Biochemist: What is the target?

Structural biologist: A Streptomycetaceae protein of the lipocalin/cytosolic fatty-acid binding family, or possibly one domain of it. The site is mostly strands and neighboring loops.

Biochemist: The binder is a nanobody, and both chains are numbered sequentially.

Target: MASVVGRYEMTSSDDNYDAYLKAIDVGMIQRNLAGKAKPTEEISENGGRYTLKTLTALKNTEINFVLGEEFDEETFDNRKIRSTVTRDGAKLVHVQKYGENEALIVRTFTDTSMEVTYSAQDVISARTFRRI

Starting nanobody: QVQLVESGGGLVQPGRSLRLSCAASGYKRRIITMAWYRQAPGKQRELVASIKGNVYINYADSVKGRFTISRDNGKNTVYLQMNSLKPEDTAVYYCNVRSGTYWGQGTQVTVSS

Folding the sequences together gives this model.
């Protein structure tokens, strides 16, 4: 089973990422910045507590969580929301709840990659990261 | 205001089937997470099946291969097809949307000779 711990750099992003960000009510300025970013994600785990960092040239974010336990998340556009991350085999399943909106981020890991799908409303977007 | 309406429960003999449905109304956005839970007398409520988006589906081990969760996105409706019912499936079944945020009132399923 592939480990989730590691560093991952983005290698592809589909044409739907801006639409996904719009579906979760991200403003135009933040969408333009996010669309140009080439993030690196770092995942570490210690004693059952996970840290997921998203690193870009313009902004870094970090979330800390225990699987199955709801936590407070600050999004890259500075909203405070309630989130839960669970693990299903080689997948991390991240549900975000804010306002009347809901988003689902599924990270699927292999020995060489992390494939991420982002879902909100009727929009699905995908990005691929390679393990480095 | 969000309302969940469950239907399809009843009394059936072992080995038979039931189909539960739950329609969500009053929710302005498309619902991403939908699930069925059940609670037998004297027991804690447990997850039976969940569907996140249209593709991520999870089942309790005790129902795998017998139950199927599905949804109709145009109606914000979630279904549970329950085949090969056993007496241990007897419980009140609850619809849940938005990961624990909204709950239905429950529908009784009784599997008895």
């Amino acid at each position: 089973m592939a480990s989730v711990v590691g560093r991952y750099e983005m290698t592809s992003s589909d044409d739907n990422y801006d639409a996904y960000l719009k579906a979760i009510d991200v403003g135009m300025i933040q969408r333009n910045l996010a669309g140009k970013a080439k993030p690196t994600e770092e995942i570490s785990e210690n004693g059952g507590r996970y840290t997921l960092k998203t690193l870009t040239a313009l902004k870094n974010t970090e979330i800390n969580f225990v699987l199955g336990e709801e936590f407070d998340e600050e999004t890259f556009d500075n909203r405070k929301i309630r989130s839960t991350v669970t693990r299903d085999g080689a997948k991390l399943v991240h549900v975000q709840k804010y306002g009347e909106n809901e988003a689902l981020i599924v990270r699927t890991f292999t020995d060489t990659s992390m494939e991420v799908t982002y879902s909100a409303q009727d929009v699905i977007s995908a990005r691929t990261f390679r393990r480095i | 205001q969000v309302q969940l309406v469950e239907s399809g429960g009843g009394l059936v003999q072992p080995g038979r089937s039931l189909r539960l449905s739950c329609a969500a109304s009053g929710y302005k956005r498309r619902i991403i997470t939908m699930a069925w839970y059940r609670q037998a007398p004297g027991k804690q409520r447990e997850l039976v099946a969940s569907i996140k988006g249209n593709v991520y589906i999870n089942y309790a081990d005790s129902v795998k291969g017998r139950f199927t969760i599905s949804r109709d996105n145009g109606k914000n409706t979630v279904y549970l097809q329950m085949n090969s019912l056993k007496p241990e499936d007897t419980a009140v079944y609850y619809c849940n949307v938005r990961s624990g945020t909204y709950w239905g009132q429950g529908t009784q399923v009784t599997v008895s000779s």

Structural biologist: All structures and binding effects here are computed, not measured. Each variant carries substitutions in the nanobody and is compared with the working design, the best so far.

Biochemist: Does binding survive p.Thr33Asn, p.Lys52Arg, p.Gly53Arg and p.Arg98Ala intact?

Structural biologist: No, predicted binding weakens sharply, and no reliable pose emerges. Thr33 in CDR1 hydrogen-bonds to target Glu102, and Arg98 in CDR3 to the backbone of target Gly99 and Asn101. Alanine lacks such side-chain donors, though the CDR2 changes beside target Leu104 may also matter.

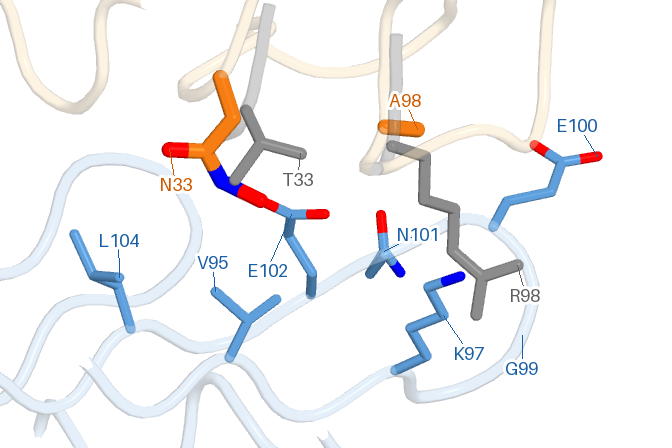
Substitutions p.Arg98Ala and p.Thr33Asn near target Val95, Gly99 and Glu102, with old side chains gray, new ones orange and target residues blue. Each close-up shows one of several predicted models, with close polar atoms joined by dashes; the text follows the consensus of the predictions, so the two can differ.

Biochemist: Is p.Arg29Tyr with p.Ile32Asp a gain-of-affinity pair?

Structural biologist: No, it greatly reduces predicted affinity, leaving placement uncertain. In CDR1, Arg29 forms a salt bridge with target Asp25, and Ile32 lies against target Glu102, Leu104 and Ala120. Removing a cation and adding an acid probably suits this acidic patch poorly.

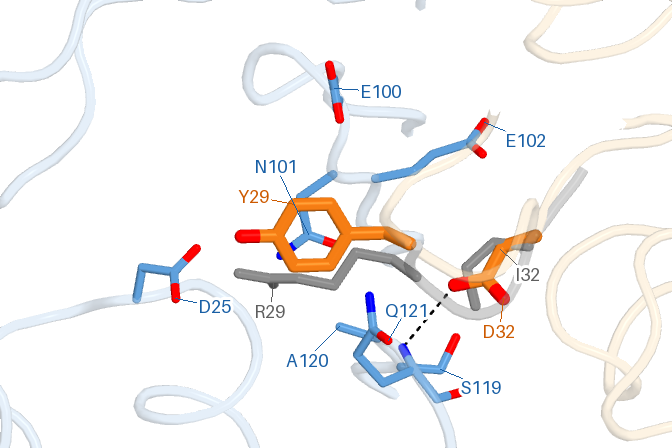
Substitutions p.Ile32Asp and p.Arg29Tyr near target Asp25, Glu102 and Ala120.

Biochemist: Do p.Tyr56Gln and p.Ser99Leu improve binding?

Structural biologist: No, modelled binding is worse, without a dependable pose. Tyr56 in CDR2 hydrogen-bonds to target Asp88 and covers target Val93, which polar glutamine may do less well. Ser99 in CDR3 bonds to target Lys97 through backbone, so leucine's effect is unclear.

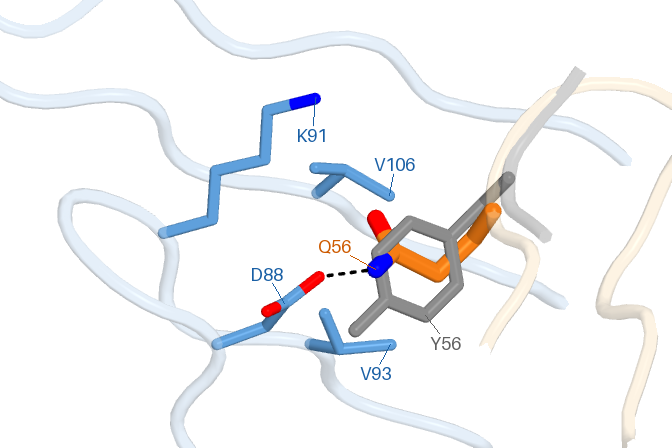
Substitution p.Tyr56Gln near target Asp88 and Val93.

Biochemist: Does binding withstand p.Tyr27Arg, p.Ile32Val, p.Gly53Val and p.Tyr56Phe?

Structural biologist: No, it is predicted to weaken greatly, with no settled arrangement. Tyr27 in CDR1 bonds to the backbone of target Glu100. Both tyrosine hydroxyls go, position 32 shrinks and position 53 gains bulk, so no single cause stands out.

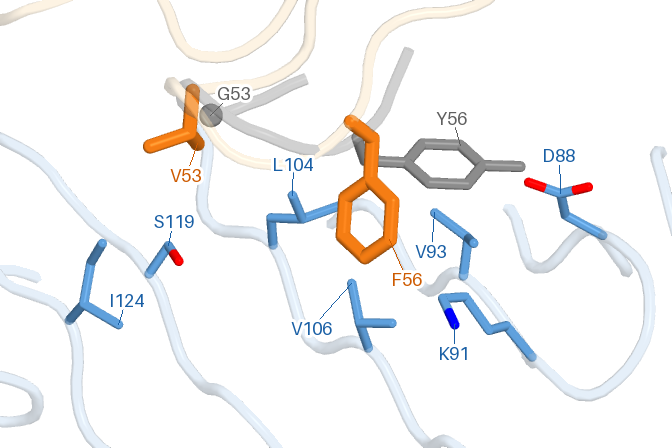
Substitutions p.Tyr56Phe and p.Gly53Val near target Asp88, Val93 and Leu104.

Biochemist: Do p.Arg30Gly and p.Ser99Gly raise affinity?

Structural biologist: No, computed affinity falls, and the pose is unresolved. Arg30 in CDR1 rests on target Gln121 and pairs with target Asp122. Glycine offers no charge, and two glycines could loosen the loops.

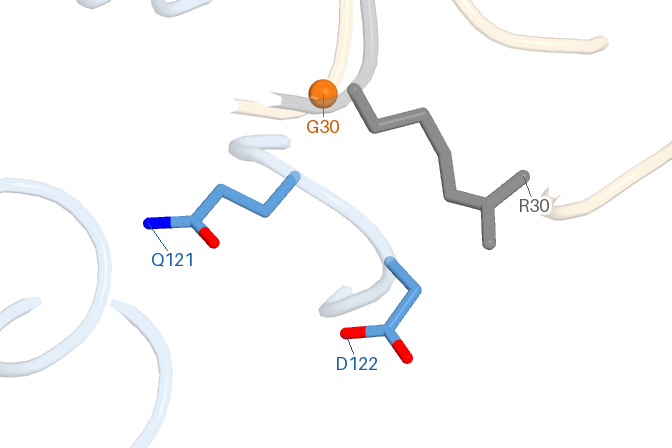
Substitution p.Arg30Gly near target Gln121 and Asp122.

Biochemist: Is binding improved by p.Arg29Lys, p.Ile32Tyr, p.Thr33Gly and p.Tyr56Lys?

Structural biologist: No, predicted binding is far worse, with no trustworthy placement. Lys29 keeps the charge, but tyrosine may crowd the space by target Leu104, and glycine lacks the hydroxyl Thr33 offers target Glu102.

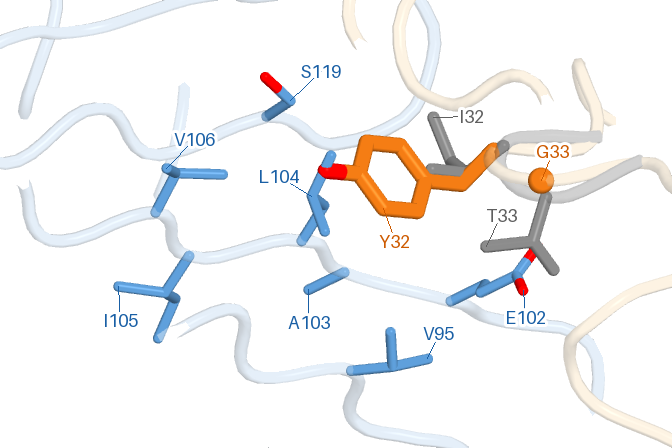
Substitutions p.Ile32Tyr and p.Thr33Gly laid onto the earlier pose, near target Val95, Glu102 and Leu104.

Biochemist: Does binding survive p.Arg29Leu, p.Thr33His, p.Tyr56Asp and p.Ser99Asp?

Structural biologist: No, it weakens severely in the prediction, and docking is uncertain. Leucine cannot form the salt bridge to target Asp25, and Asp56 would put like charges together at target Asp88. Either could contribute.

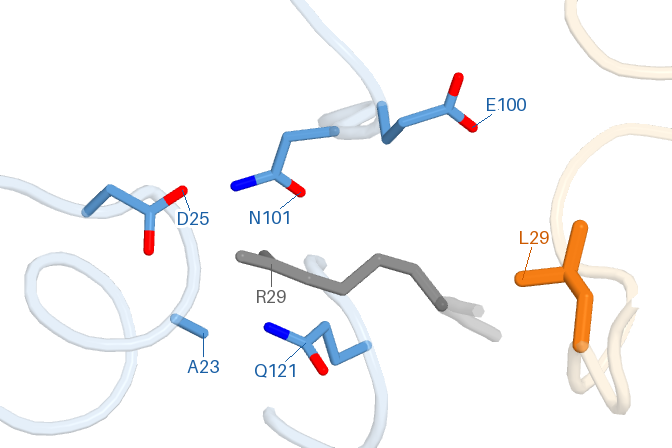
Substitution p.Arg29Leu laid onto the earlier pose, near target Asp25, Glu100 and Gln121.

Biochemist: Are p.Tyr27Lys, p.Arg30Ala, p.Tyr56Val and p.Arg98Asp a gain-of-affinity set?

Structural biologist: No, expected affinity drops, and no pose is convincing. Ala30 cannot pair with target Asp122, while Asp98 brings an acid near target Glu100 and Glu102. Again, the charges look mismatched.

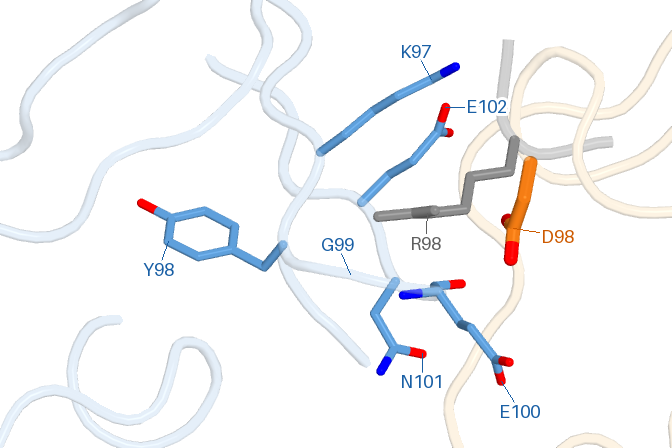
Substitution p.Arg98Asp near target Lys97, Glu100 and Glu102.

Biochemist: Do p.Arg29Trp, p.Ile32Val, p.Thr33Val and p.Tyr102Phe improve binding?

Structural biologist: No, modelled binding is much worse, with no clear pose. Valine mimics Thr33's shape without its hydroxyl, and tryptophan lacks Arg29's charge. Nanobody Tyr102 in CDR3 has no consistent contact, so I suspect the CDR1 changes more.

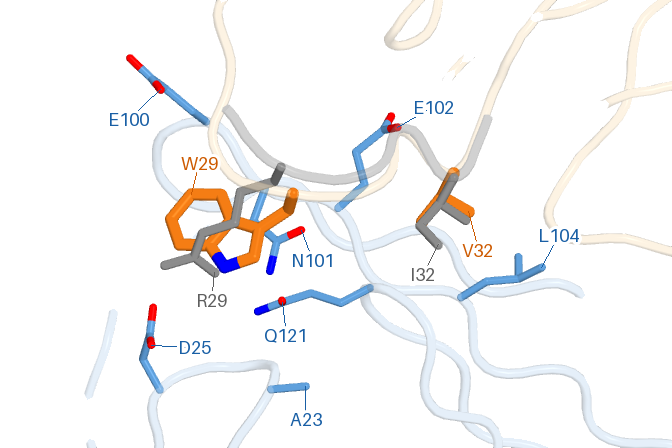
Substitutions p.Arg29Trp and p.Ile32Val near target Asp25, Glu102 and Leu104.

Biochemist: Does binding come through p.Arg98His and p.Ser99Asn intact?

Structural biologist: Yes, and it is predicted to improve. His98 keeps arginine's bonds to the backbone of target Gly99 and Asn101, and adds packing against target Glu100. Asn99 retains the backbone bond to target Lys97 and reaches target Val95. Together they seem to fit more closely, and this becomes the working design.

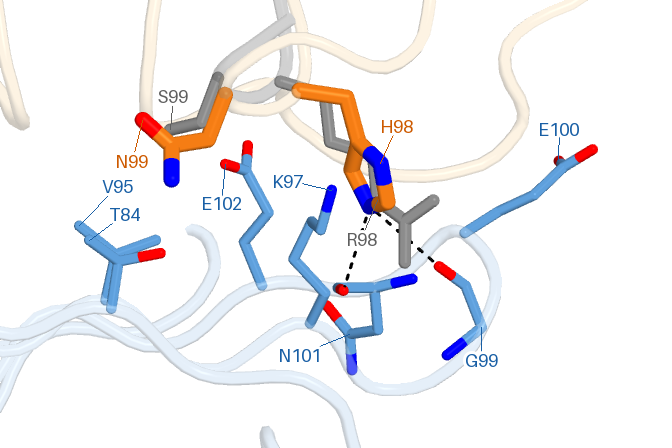
Substitutions p.Arg98His and p.Ser99Asn near target Val95, Lys97 and Glu100.

Biochemist: Do p.Thr33Gln and p.Gly53Ala increase affinity?

Structural biologist: No, predicted affinity falls steeply, and the nanobody sits differently. Position 33 loses target Val95 and Glu102, merely grazing target Leu104, while Ala53 lands on target Asp122 and Ile124. The original pose may not accommodate the larger side chains.

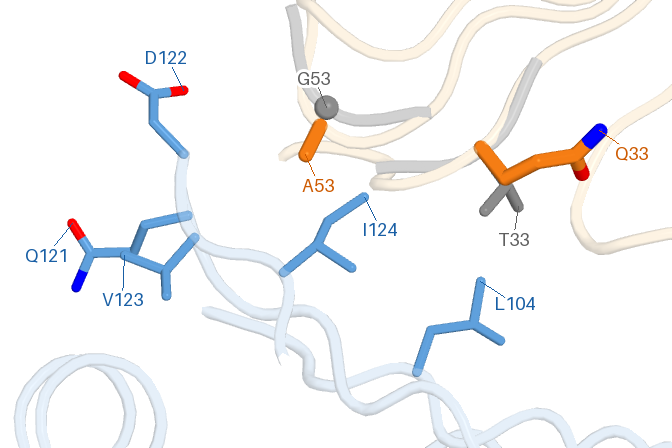
Substitutions p.Thr33Gln and p.Gly53Ala near target Leu104, Asp122 and Ile124, with the old binder laid onto the new pose.

Biochemist: Do p.Arg29Thr and p.Asn99Pro help binding?

Structural biologist: No, computed binding is far worse, and placement is doubtful. Threonine gives up the salt bridge to target Asp25. Proline lacks an amide hydrogen and restricts the backbone, possibly disrupting the bond to target Lys97.

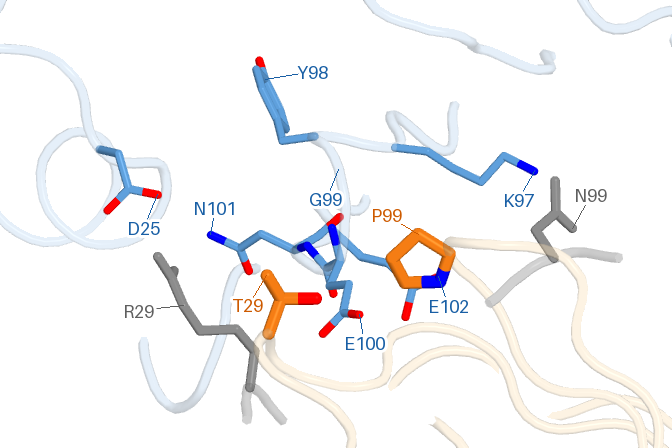
Substitutions p.Asn99Pro and p.Arg29Thr laid onto the earlier pose, near target Asp25 and Lys97.

Biochemist: Does binding survive p.Arg29Met, p.Ile31Arg, p.Tyr56Asn and p.Asn58Arg?

Structural biologist: No, the prediction is much weaker, with no stable pose. Ile31 in CDR1 and Asn58 in CDR2 only brush target Glu102 and Asp88, respectively. Arginines there evidently fail to offset the other changes, which remove charge at 29 and nonpolar surface at 56.

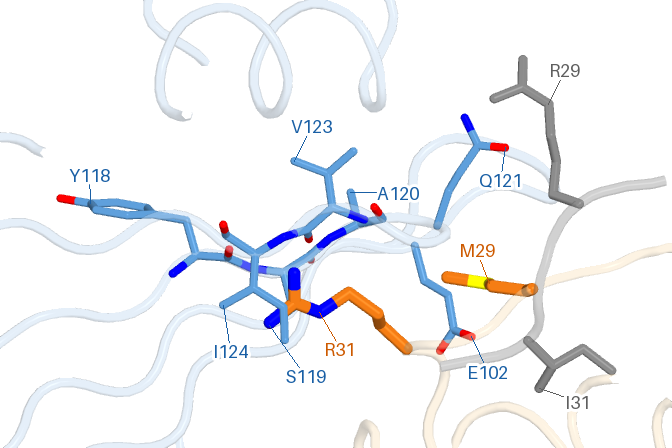
Substitutions p.Arg29Met and p.Ile31Arg laid onto the earlier pose, near target Glu102 and Gln121.

Biochemist: Is p.Ile31Lys with p.Thr101Gln a gain-of-affinity pair?

Structural biologist: No, modelled affinity drops sharply, leaving the pose undetermined. Thr101 in CDR3 hydrogen-bonds to target Lys97, which longer glutamine might miss. Ile31's faint contact explains little.

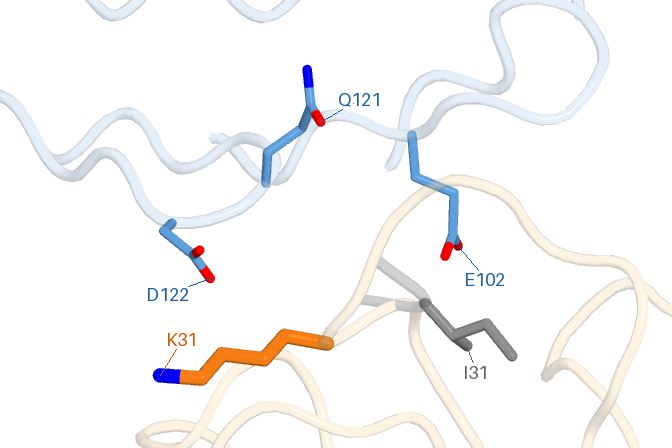
Substitution p.Ile31Lys laid onto the earlier pose, near target Glu102, Gln121 and Asp122.

Biochemist: Do p.Arg30Lys and p.Tyr56Leu improve binding?

Structural biologist: Yes, predicted binding improves. Lys30 preserves the contacts with target Gln121 and Asp122. Leu56 gives up the bond to target Asp88 but nestles against target Lys91, Val93 and Val106, suggesting that nonpolar fit matters more here. Both join the working design.

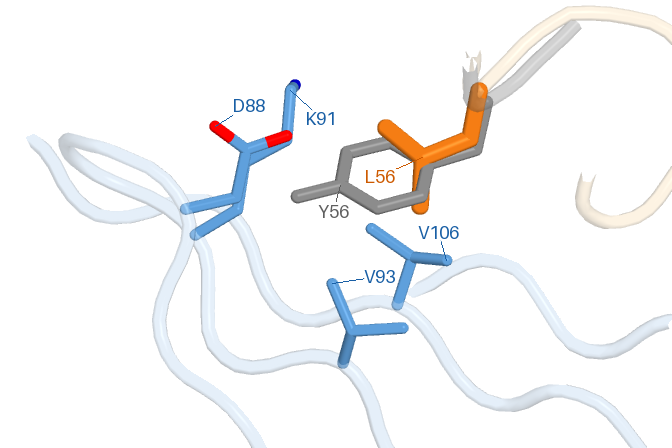
Substitution p.Tyr56Leu near target Lys91, Val93 and Val106.

Biochemist: Does binding hold with p.Thr33Tyr and p.Leu56Phe?

Structural biologist: No, it is expected to weaken greatly, with no credible pose. A ring may not fit where Thr33 meets target Val95 and Glu102. Phe56 replaces leucine's packing too, but its share is unknown.

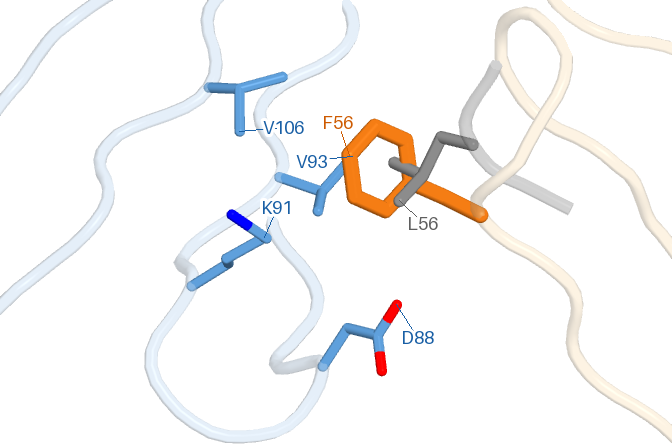
Substitution p.Leu56Phe near target Lys91, Val93 and Val106.

Biochemist: Do p.Ile31Pro, p.Ile32Leu, p.His98Arg and p.Asn99Ser raise affinity?

Structural biologist: No, they greatly reduce predicted affinity. Leu32 shifts from target Leu104 toward target Ala103 and Ser119, while Pro31 remains peripheral. The CDR3 reversions lose bonds to target Thr84 and Asn101, and nanobody Tyr27 leaves target Glu100. These losses apparently outweigh a little new packing elsewhere.

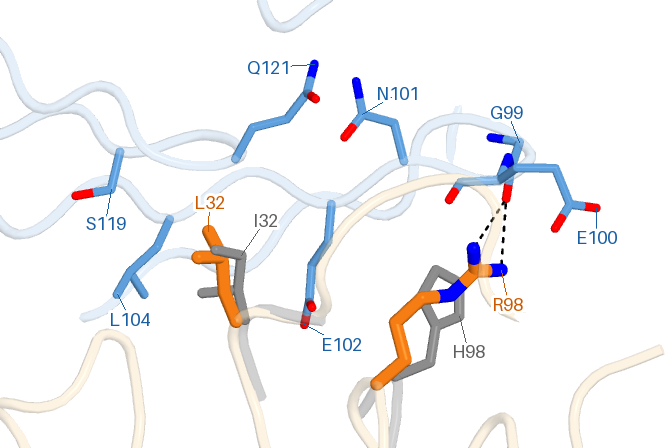
Substitutions p.His98Arg and p.Ile32Leu near target Asn101, Leu104 and Ser119.

Biochemist: Do p.Tyr27Ser, p.Lys52Tyr, p.Val55Tyr and p.Thr101Ser improve binding?

Structural biologist: Yes, computed binding improves. In CDR2, Tyr52 spreads over target Val93, Val95 and Leu104, a nonpolar patch suited to a ring. Tyr55 bonds to target Ser119, where valine had no lasting contact. Ser101 still holds target Lys97. Ser27 largely releases target Glu100, but nanobody His98 gains a bond to that backbone, and nanobody Asn58 one to target Asp88. All four carry forward, sharing the credit.

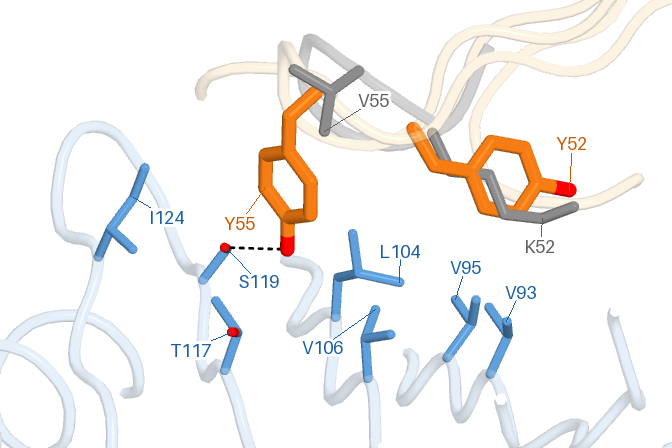
Substitutions p.Lys52Tyr and p.Val55Tyr near target Val93, Val95, Leu104 and Ser119.

Biochemist: Which design is best overall?

Structural biologist: That one, combining p.Tyr27Ser, p.Arg30Lys, p.Lys52Tyr, p.Val55Tyr, p.Tyr56Leu, p.Arg98His, p.Ser99Asn and p.Thr101Ser. Its predicted binding is far better than the start's, with a confidently modelled interface.

Final nanobody: QVQLVESGGGLVQPGRSLRLSCAASGSKRKIITMAWYRQAPGKQRELVASIYGNYLINYADSVKGRFTISRDNGKNTVYLQMNSLKPEDTAVYYCNVHNGSYWGQGTQVTVSS

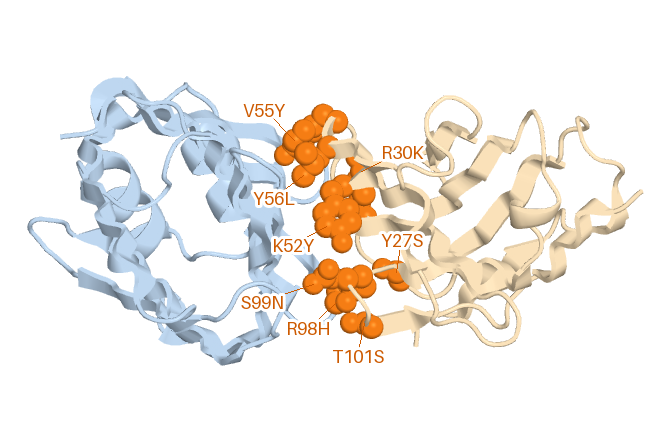
The whole final complex, with the target pale blue, the binder pale orange and side chains differing from the start as orange spheres.

Biochemist: What does this target want from a binder?

Structural biologist: In CDR1, the predictions favor cations at 29 and 30, facing target Asp25 and Asp122, and the compact, branched Ile32 and Thr33 against target Glu102. In CDR2, they favor Tyr52 and Leu56 over the target's nonpolar strand surface, with Tyr55 and Asn58 bonding to target Ser119 and Asp88. In CDR3, they favor hydrogen-bonding His98, Asn99 and a small hydroxyl at 101 along target Lys97 through Glu102.

They disfavor variants that remove those cations, add acids near the target's acids, enlarge Gly53, put proline at 99, or replace Ile31, Ile32 or Thr33. Since substitutions always come in groups, each preference remains an inference.